Substitutions in a minibinder against the glutamate mutase sigma subunit

The target was the bacterial glutamate mutase sigma subunit.

Target sequence: MQQRKIILGVAASDAHAVANHLIAHALRGIGYTVVNLGTCTPVEEFAEACREHPDAEAVVIGSLNGHIHEDLRDLAATKAEGAIRCPVIVGGNLSVGSKKDPAALERLYRLGVDRIVNDPAALPAVLDELRATRPVAEPLLAVS

Starting binder: NKSREELIAELEALLKELEELKRIAEESGNSAAESIYRFPRLQLEFAMSELGDDEEDMKEAISFLKTIVERWRRAVFEANQ

Here is the predicted structure of the unmutated complex.
């Protein structure tokens, strides 16, 4: 039986525990297996979770305190070394200014974020979209 | 200084508003509204039943869920052009 697994946490400087619990509960209620790392989770802990759960289809990182760029400063390097190989989705209150600043969003993509989702109710659709666009063959097939 | 009953009433009011927003989205042709709406409904139900022992947790849940309902309200109005 296929079990869709997600690694979930709140970024390193952020302690919004109730939002974390509400998102985990709803994801579990619609059929996901959720490895919930909780609050104050730095990038290296997400990477460790990916190592322990190689079948996880995505990492979802919440941020409500406005410090997401600093909290994810090591994400690009971590992905480049292969420690996080699944999509990284970030959501919450990512902007302090009005109308999502395009430069701030572009910086998140440059940090290694694959999708930005501000409403957690959109997560199932985004995860389905990412699953539909994943390569059928592993990159290792290109080597071999 | 809100009682547990008052906090539950706030959550119930948010649920009623979400149900109305779902209905409006369905009337506007969003055939996925039911499955999308289930996500925040699960969150509201969890807050009412599982977080109800801690008033500060319920207040934090209400604050978070109000922002979700506001985003849905705005999305529904924009989709209706």
């Amino acid at each position: 039986m296929q079990q869709r697994k997600i690694i979930l946490g709140v970024a390193a400087s952020d302690a919004h525990a109730v939002a974390n619990h509400l998102i985990a509960h709803a994801l579990r209620g619609i059929g996901y297996t959720v490895v919930n790392l909780g609050t104050c989770t730095p990038v290296e802990e997400f990477a460790e979770a990916c190592r322990e759960h190689p079948d996880a289809e995505a990492v979802v990182i919440g941020s409500l305190n406005g410090h997401i760029h600093e909290d994810l400063r090591d994400l690009a390097a971590t992905k480049a070394e292969g420690a996080i190989r699944c999509p990284v989705i970030v959501g919450g209150n990512l902007s302090v200014g009005s109308k999502k600043d395009p430069a701030a969003l572009e910086r998140l993509y440059r940090l290694g974020v694959d999708r930005i989702v501000n409403d957690p109710a959109a997560l199932p659709a985004v995860l389905d979209e990412l699953r539909a666009t994943r390569p059928v063959a592993e990159p290792l097939l290109a080597v071999s | 200084n809100k009682s547990r009953e008052e906090l539950i009433a706030e959550l119930e009011a948010l649920l009623k508003e979400l149900e109305e927003l779902k209905r409006i989205a369905e009337e506007s042709g969003n055939s996925a509204a039911e499955s999308i709406y289930r996500f925040p409904r699960l969150q509201l139900e969890f807050a009412m039943s599982e977080l109800g022992d801690d008033e500060e947790d319920m207040k934090e849940a209400i604050s978070f869920l109000k922002t979700i309902v506001e985003r849905w309200r705005r999305a529904v109005f924009e989709a209706n052009q």

All structures and outcomes below were computed, and none was confirmed by experiment.

Mutant 1. R38M, F46A and R71H together seemed to diminish predicted affinity sharply. In the starting binder, R38 hydrogen-bonded to the backbone of target G29 and touched I30, F46 lay against target L22 and H25, and R71 met target N118. The mutant could not be placed reliably on the target. Losing a hydrogen-bond donor and an aromatic ring may both have mattered, but their effects could not be separated.

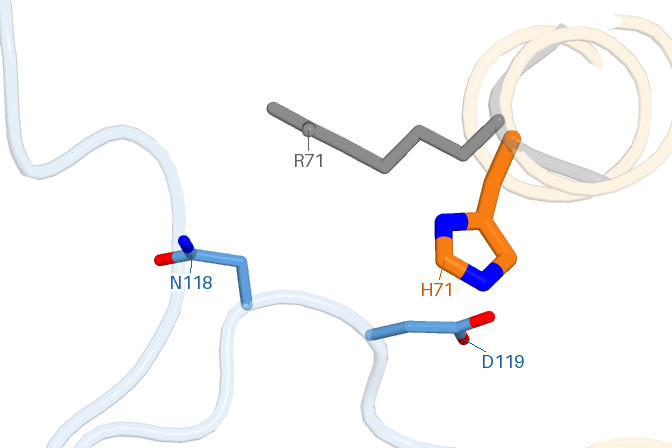
R71H on the earlier design's pose near target N118 and D119, with the old side chain gray, the new one orange and target residues blue. Dashes in these pictures mark polar contacts in a single prediction; the text goes by what most predictions agree on, which may be fewer bonds.

Mutant 2. Following F39K and P40I, the binder was predicted to bind much more weakly, with no dependable bound structure. F39 had occupied a nonpolar patch formed by target A26, L27, I30, P120, A121 and P124, while P40 touched A121. Burying a charged lysine there would probably be costly, although replacing the proline could also have reshaped helix 2.

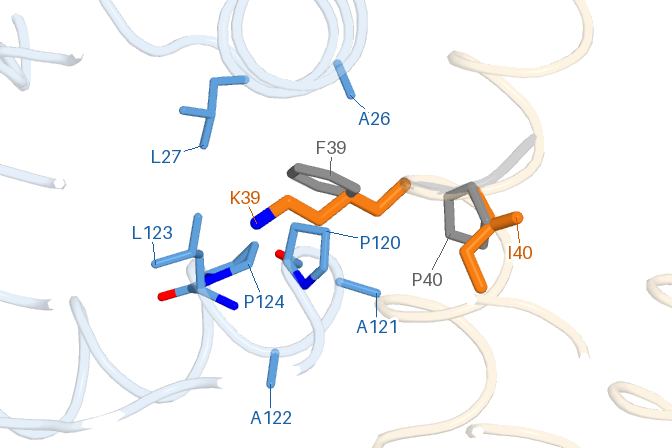
F39K and P40I on the earlier design's pose, with target A26, L27 and P120 to P124.

Mutant 3. Applied to the starting binder, L51F, I68Q and R71M were predicted to benefit binding. In the binder's loop, L51 had only grazed target V18 and L22, whereas the larger F51 rested against both. On helix 3, Q68 kept the contact with target P120, and M71 reached target D119 as well as N118. Binder F46 gained target H21, while binder Q43 lost its hydrogen bond to the target L22 backbone. Fuller nonpolar packing plausibly outweighed that loss, and this mutant became the running best.

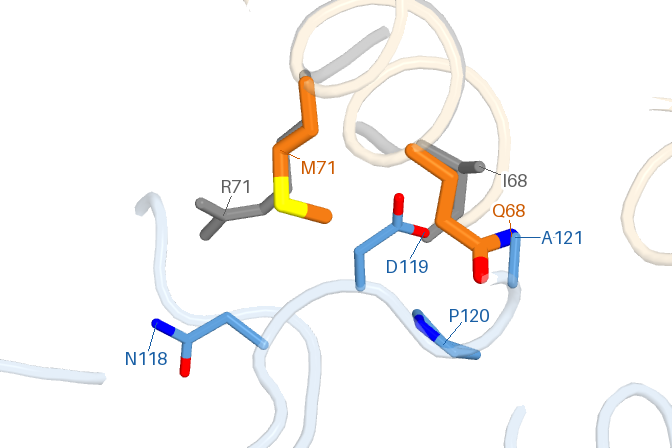
R71M and I68Q beside target N118, D119, P120 and A121.

Mutant 4. For L42T, Q43L and F64Q, the predicted affinity went far down, and no convincing complex emerged. Binder L42 had covered target A26 and G29, Q43 had met target L22 and A26, and F64 had contacted target A19, L22, I23 and the target's own L64. Threonine and glutamine brought polar groups to largely nonpolar surfaces, a possible cause of the decline.

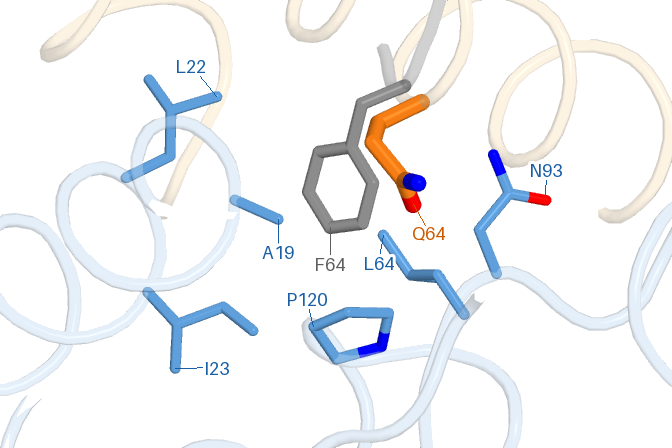
F64Q on the earlier design's pose, near target A19, L22, I23 and L64.

Mutant 5. F39V, E60I and M71K seemed to lower modelled affinity greatly, leaving the binder's placement uncertain. Valine kept position 39 nonpolar but was probably too short to span the patch between target A26 and P124. The binder's contacts from E60 to target V18 and from M71 to target N118 and D119 were also at stake, so the blame could not rest on valine alone.

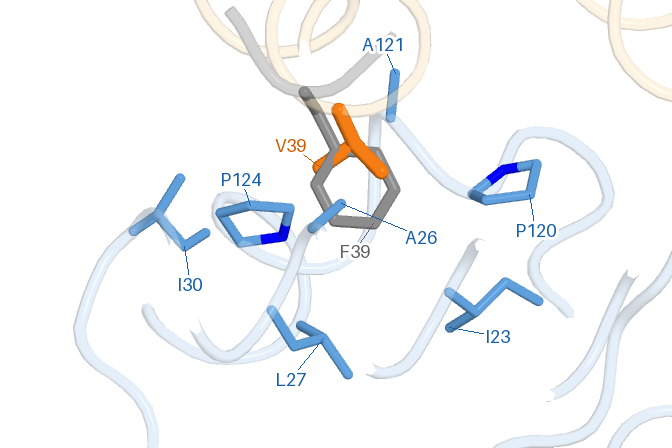
F39V on the earlier design's pose, among target A26, L27, I30, P120, A121 and P124.

Mutant 6. With T67S and Q68L, the binder was expected to hold the target far more weakly, and its bound position was unresolved. T67 had made no consistent target contact, and Q68 had leaned on target P120. Since both isoleucine and glutamine had been accommodated at position 68, polarity offered no simple explanation, and the contacts left the loss unexplained.

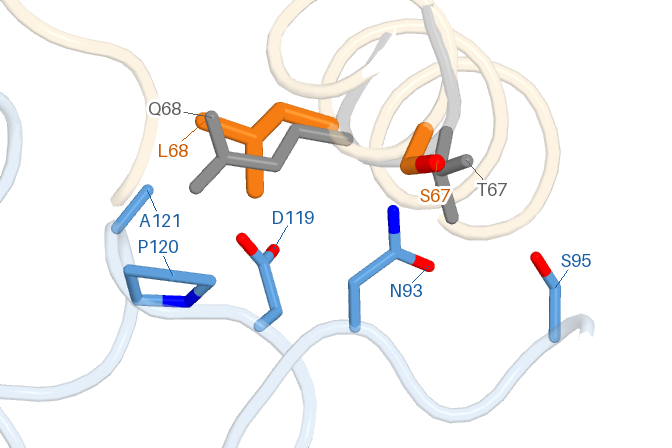
Q68L and T67S on the earlier design's pose, near target N93, S95, D119 and P120.

Mutant 7. Applied to the running best, F51E and F64M were predicted to be highly detrimental to binding. No trustworthy complex was obtained. Both binder rings had shared the nonpolar surface around target L22, with F51 also covering target V18. Glutamate would suit that surface poorly, while methionine at least preserved hydrophobic character, though neither was tested alone.

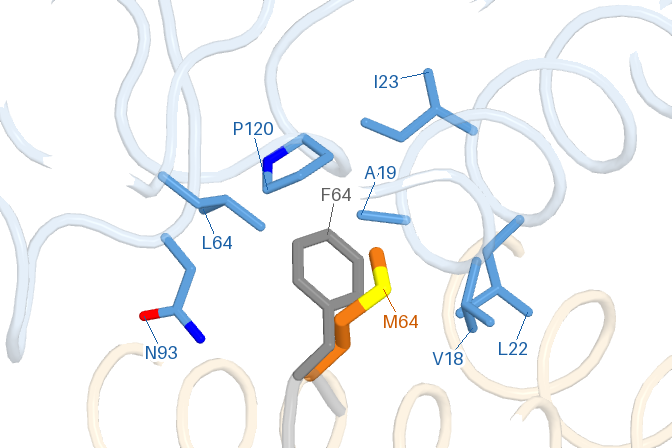
F64M on the earlier design's pose, with target V18, A19, L22, I23 and L64.

Mutant 8. R38Y with L42F sent computed affinity steeply down, although a bound structure was still obtained. Y38 lost the arginine's hydrogen bond to target G29 and only brushed I30. F42 kept the contacts with target A26 and G29 and added I30. That extra contact did not rescue the pair, perhaps because neighbouring rings fitted poorly against this shallow stretch of target helix.

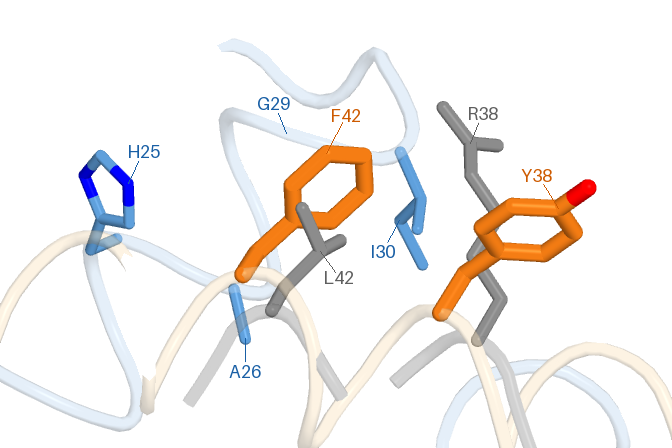
L42F and R38Y facing target H25, A26, G29 and I30.

Mutant 9. F39Y, F46E and E60A seemed to cut predicted affinity severely, and the model found no reliable binding arrangement. Tyrosine added a hydroxyl that the nonpolar patch around binder F39 may have been unable to satisfy. Glutamate removed the ring lying against target H21, L22 and H25, and alanine shortened the side chain that met target V18. Any of these could have contributed.

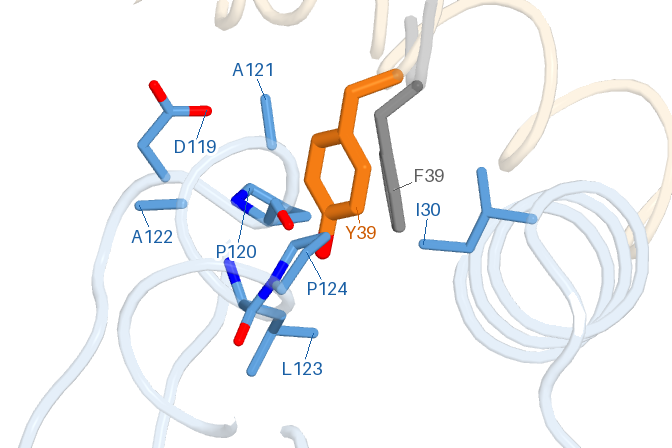
F39Y on the earlier design's pose, beside target I30 and D119 to P124.

Mutant 10. Following Q43I, A47V and F51L, modelled binding was much weaker. I43 still met target L22 and A26, and V47, like the alanine before it, scarcely reached L22. The clearer changes were that L51 no longer held target V18 and L22, and binder F46 lost target H21. This suggested a role for the ring at 51, although the new β-branched residues might also have strained helix 2.

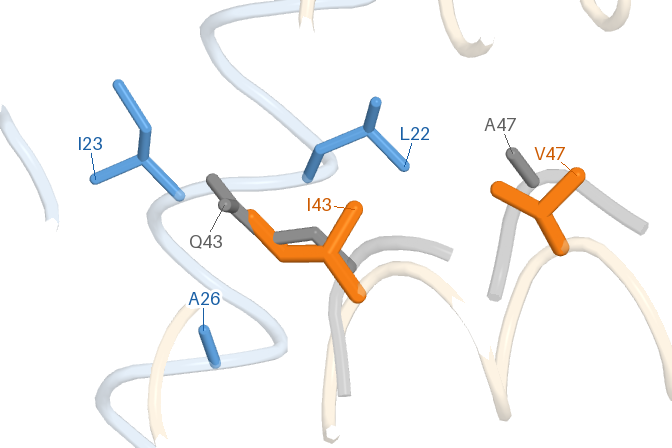
Q43I and A47V near target L22, I23 and A26.

Mutant 11. Introducing R38W, A47E and Q68L was predicted to harm binding badly, with no credible placement on the target. Tryptophan replaced the binder's hydrogen-bond donor to target G29 with a bulky ring, and glutamate put a charge near target L22. Q68L, beside target P120, had now appeared in two unfavourable mutants, but never by itself.

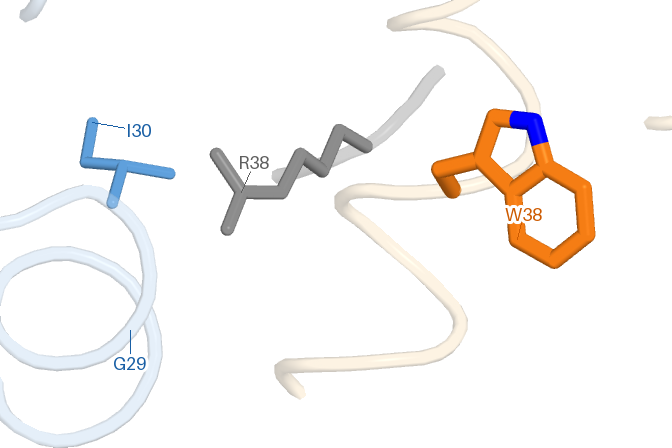
R38W on the earlier design's pose, beside target G29 and I30.

Mutant 12. For I36V and L44I, the predicted affinity went up, and the mutant became the running best. V36 made only glancing contact with target A121, as isoleucine had, and position 44 stayed clear of the target. Binder F39, however, gained target L123. These conservative substitutions in helix 2 may have adjusted how that ring sat, but their own contacts did not explain the gain.

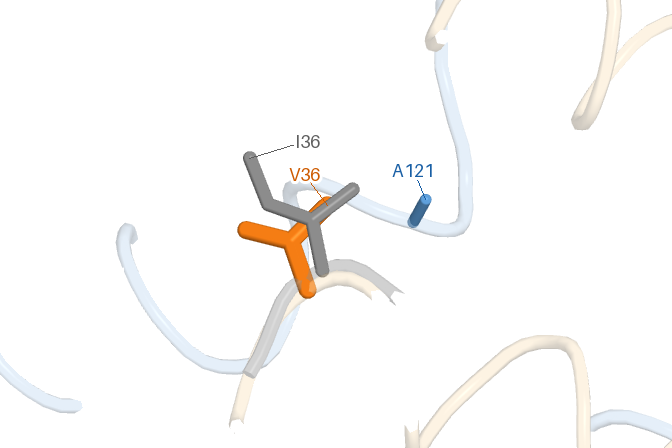
I36V next to target A121.

Mutant 13. P40N, F64L and A75K seemed to enhance computed affinity, and all were carried into the running best. On helix 3, A75 had made no lasting target contact, whereas K75 formed a salt bridge with target D119. Binder L64 touched target V18 and A19, giving up the phenylalanine's contacts with target L22, I23, L64 and P120. N40 loosened the contact with target A121, and binder F39 lost target I23 and L123. The charge pair plausibly compensated for the reduced packing, although it was never isolated.

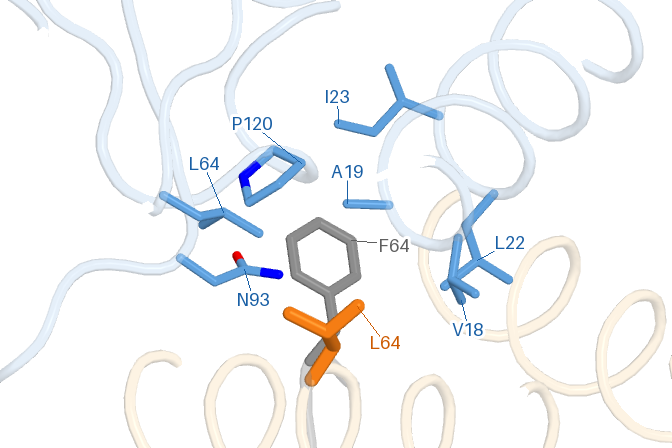
F64L with target V18, A19, L22, I23, L64 and P120.

Mutant 14. Following R4N and A32Y, the binder was predicted to bind about as strongly as before. Position 4, on helix 1, stayed away from the target. Y32 reached target A125, which the alanine had not, but this peripheral contact apparently added little. The running best was retained.

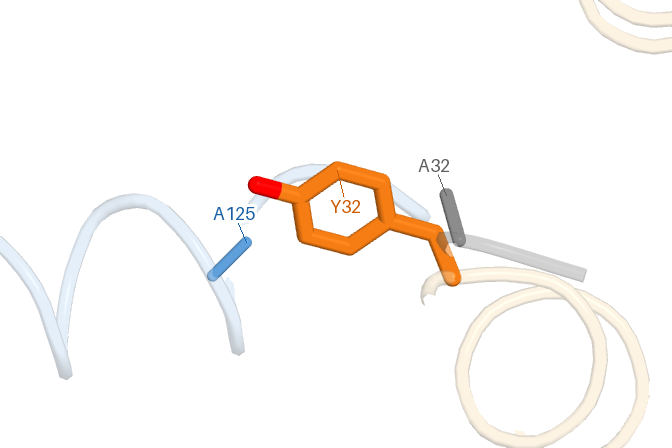
A32Y beside target A125.

Mutant 15. Applied to the running best, A32Y, Q43M and E70G were predicted to be roughly neutral for binding and were not kept. Y32 again touched target A125, and position 70 had no regular target contact in either form. M43 met target L22 just as glutamine had, suggesting that a flexible, unbranched side chain could serve there without an amide.

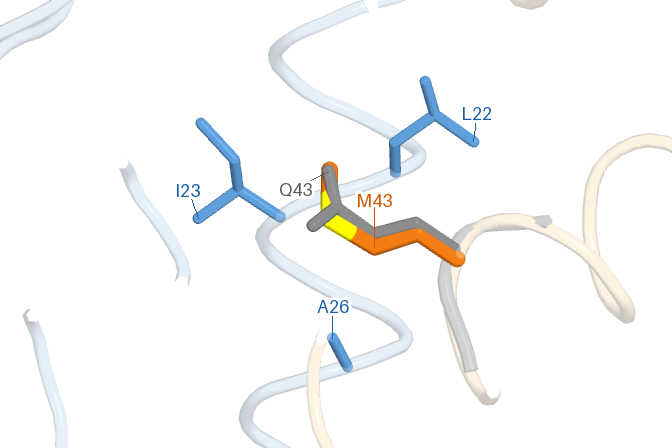
Q43M near target L22, I23 and A26.

Mutant 16. With F51L and E60M, the expected affinity went down. M60 preserved the contact with target V18, but L51 only skimmed target V18 and L22, which F51 had covered. As in mutants 3 and 10, the design with phenylalanine at 51 fared better than the one with leucine, although other substitutions accompanied each comparison.

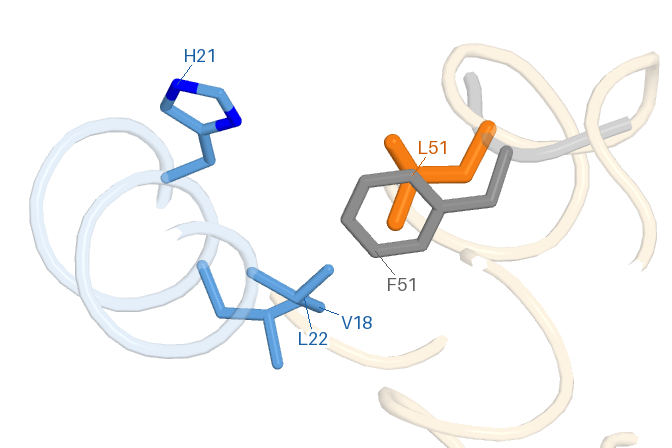
F51L facing target V18, H21 and L22.

The overall best was mutant 13, which carried I36V, P40N, L44I, L51F, F64L, I68Q, R71M and A75K. It was predicted to bind far better than the starting design, with a confidently modelled interface.

Final binder: NKSREELIAELEALLKELEELKRIAEESGNSAAESVYRFNRLQIEFAMSEFGDDEEDMKEAISLLKTQVEMWRRKVFEANQ

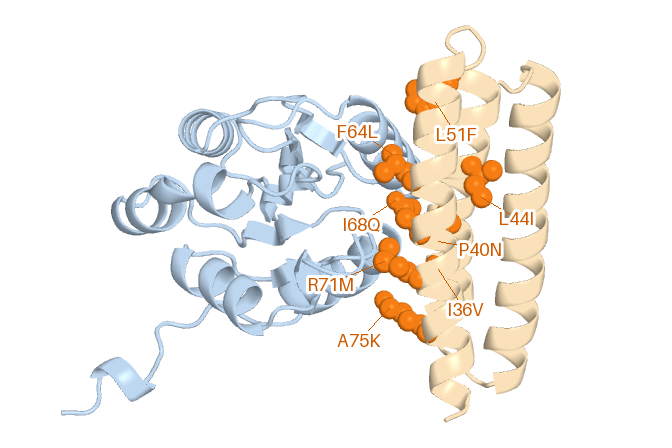
The final complex, with the target pale blue, the binder pale orange and side chains differing from the start as orange spheres.

For this target, the predictions favoured nonpolar coverage of the helix running from V18 to I30 and of the nearby P120 to P124 segment. Binder F39 bridged the two, F46 lay against target H21 and H25, and F51 covered target V18 and L22. Phenylalanine was the preferred choice at all three. Leucine suited binder position 42, against target A26 and G29, and position 64, against target V18 and A19. Long, unbranched side chains served at binder positions 38, 43 and 71, with arginine retained at 38 even though its hydrogen bond was absent from the final model. Binder D57 and E60 flanked target V18, Q68 met target P120, and K75 supplied a positive partner for target D119.

The predictions disfavoured mutants that replaced F39, shrank F46 or F51, put charges on the nonpolar contact surface, or placed aromatic rings at 38 or leucine at 68. Because every mutant combined substitutions, these preferences were inferences from groups of changes and did not establish the effect of any single residue.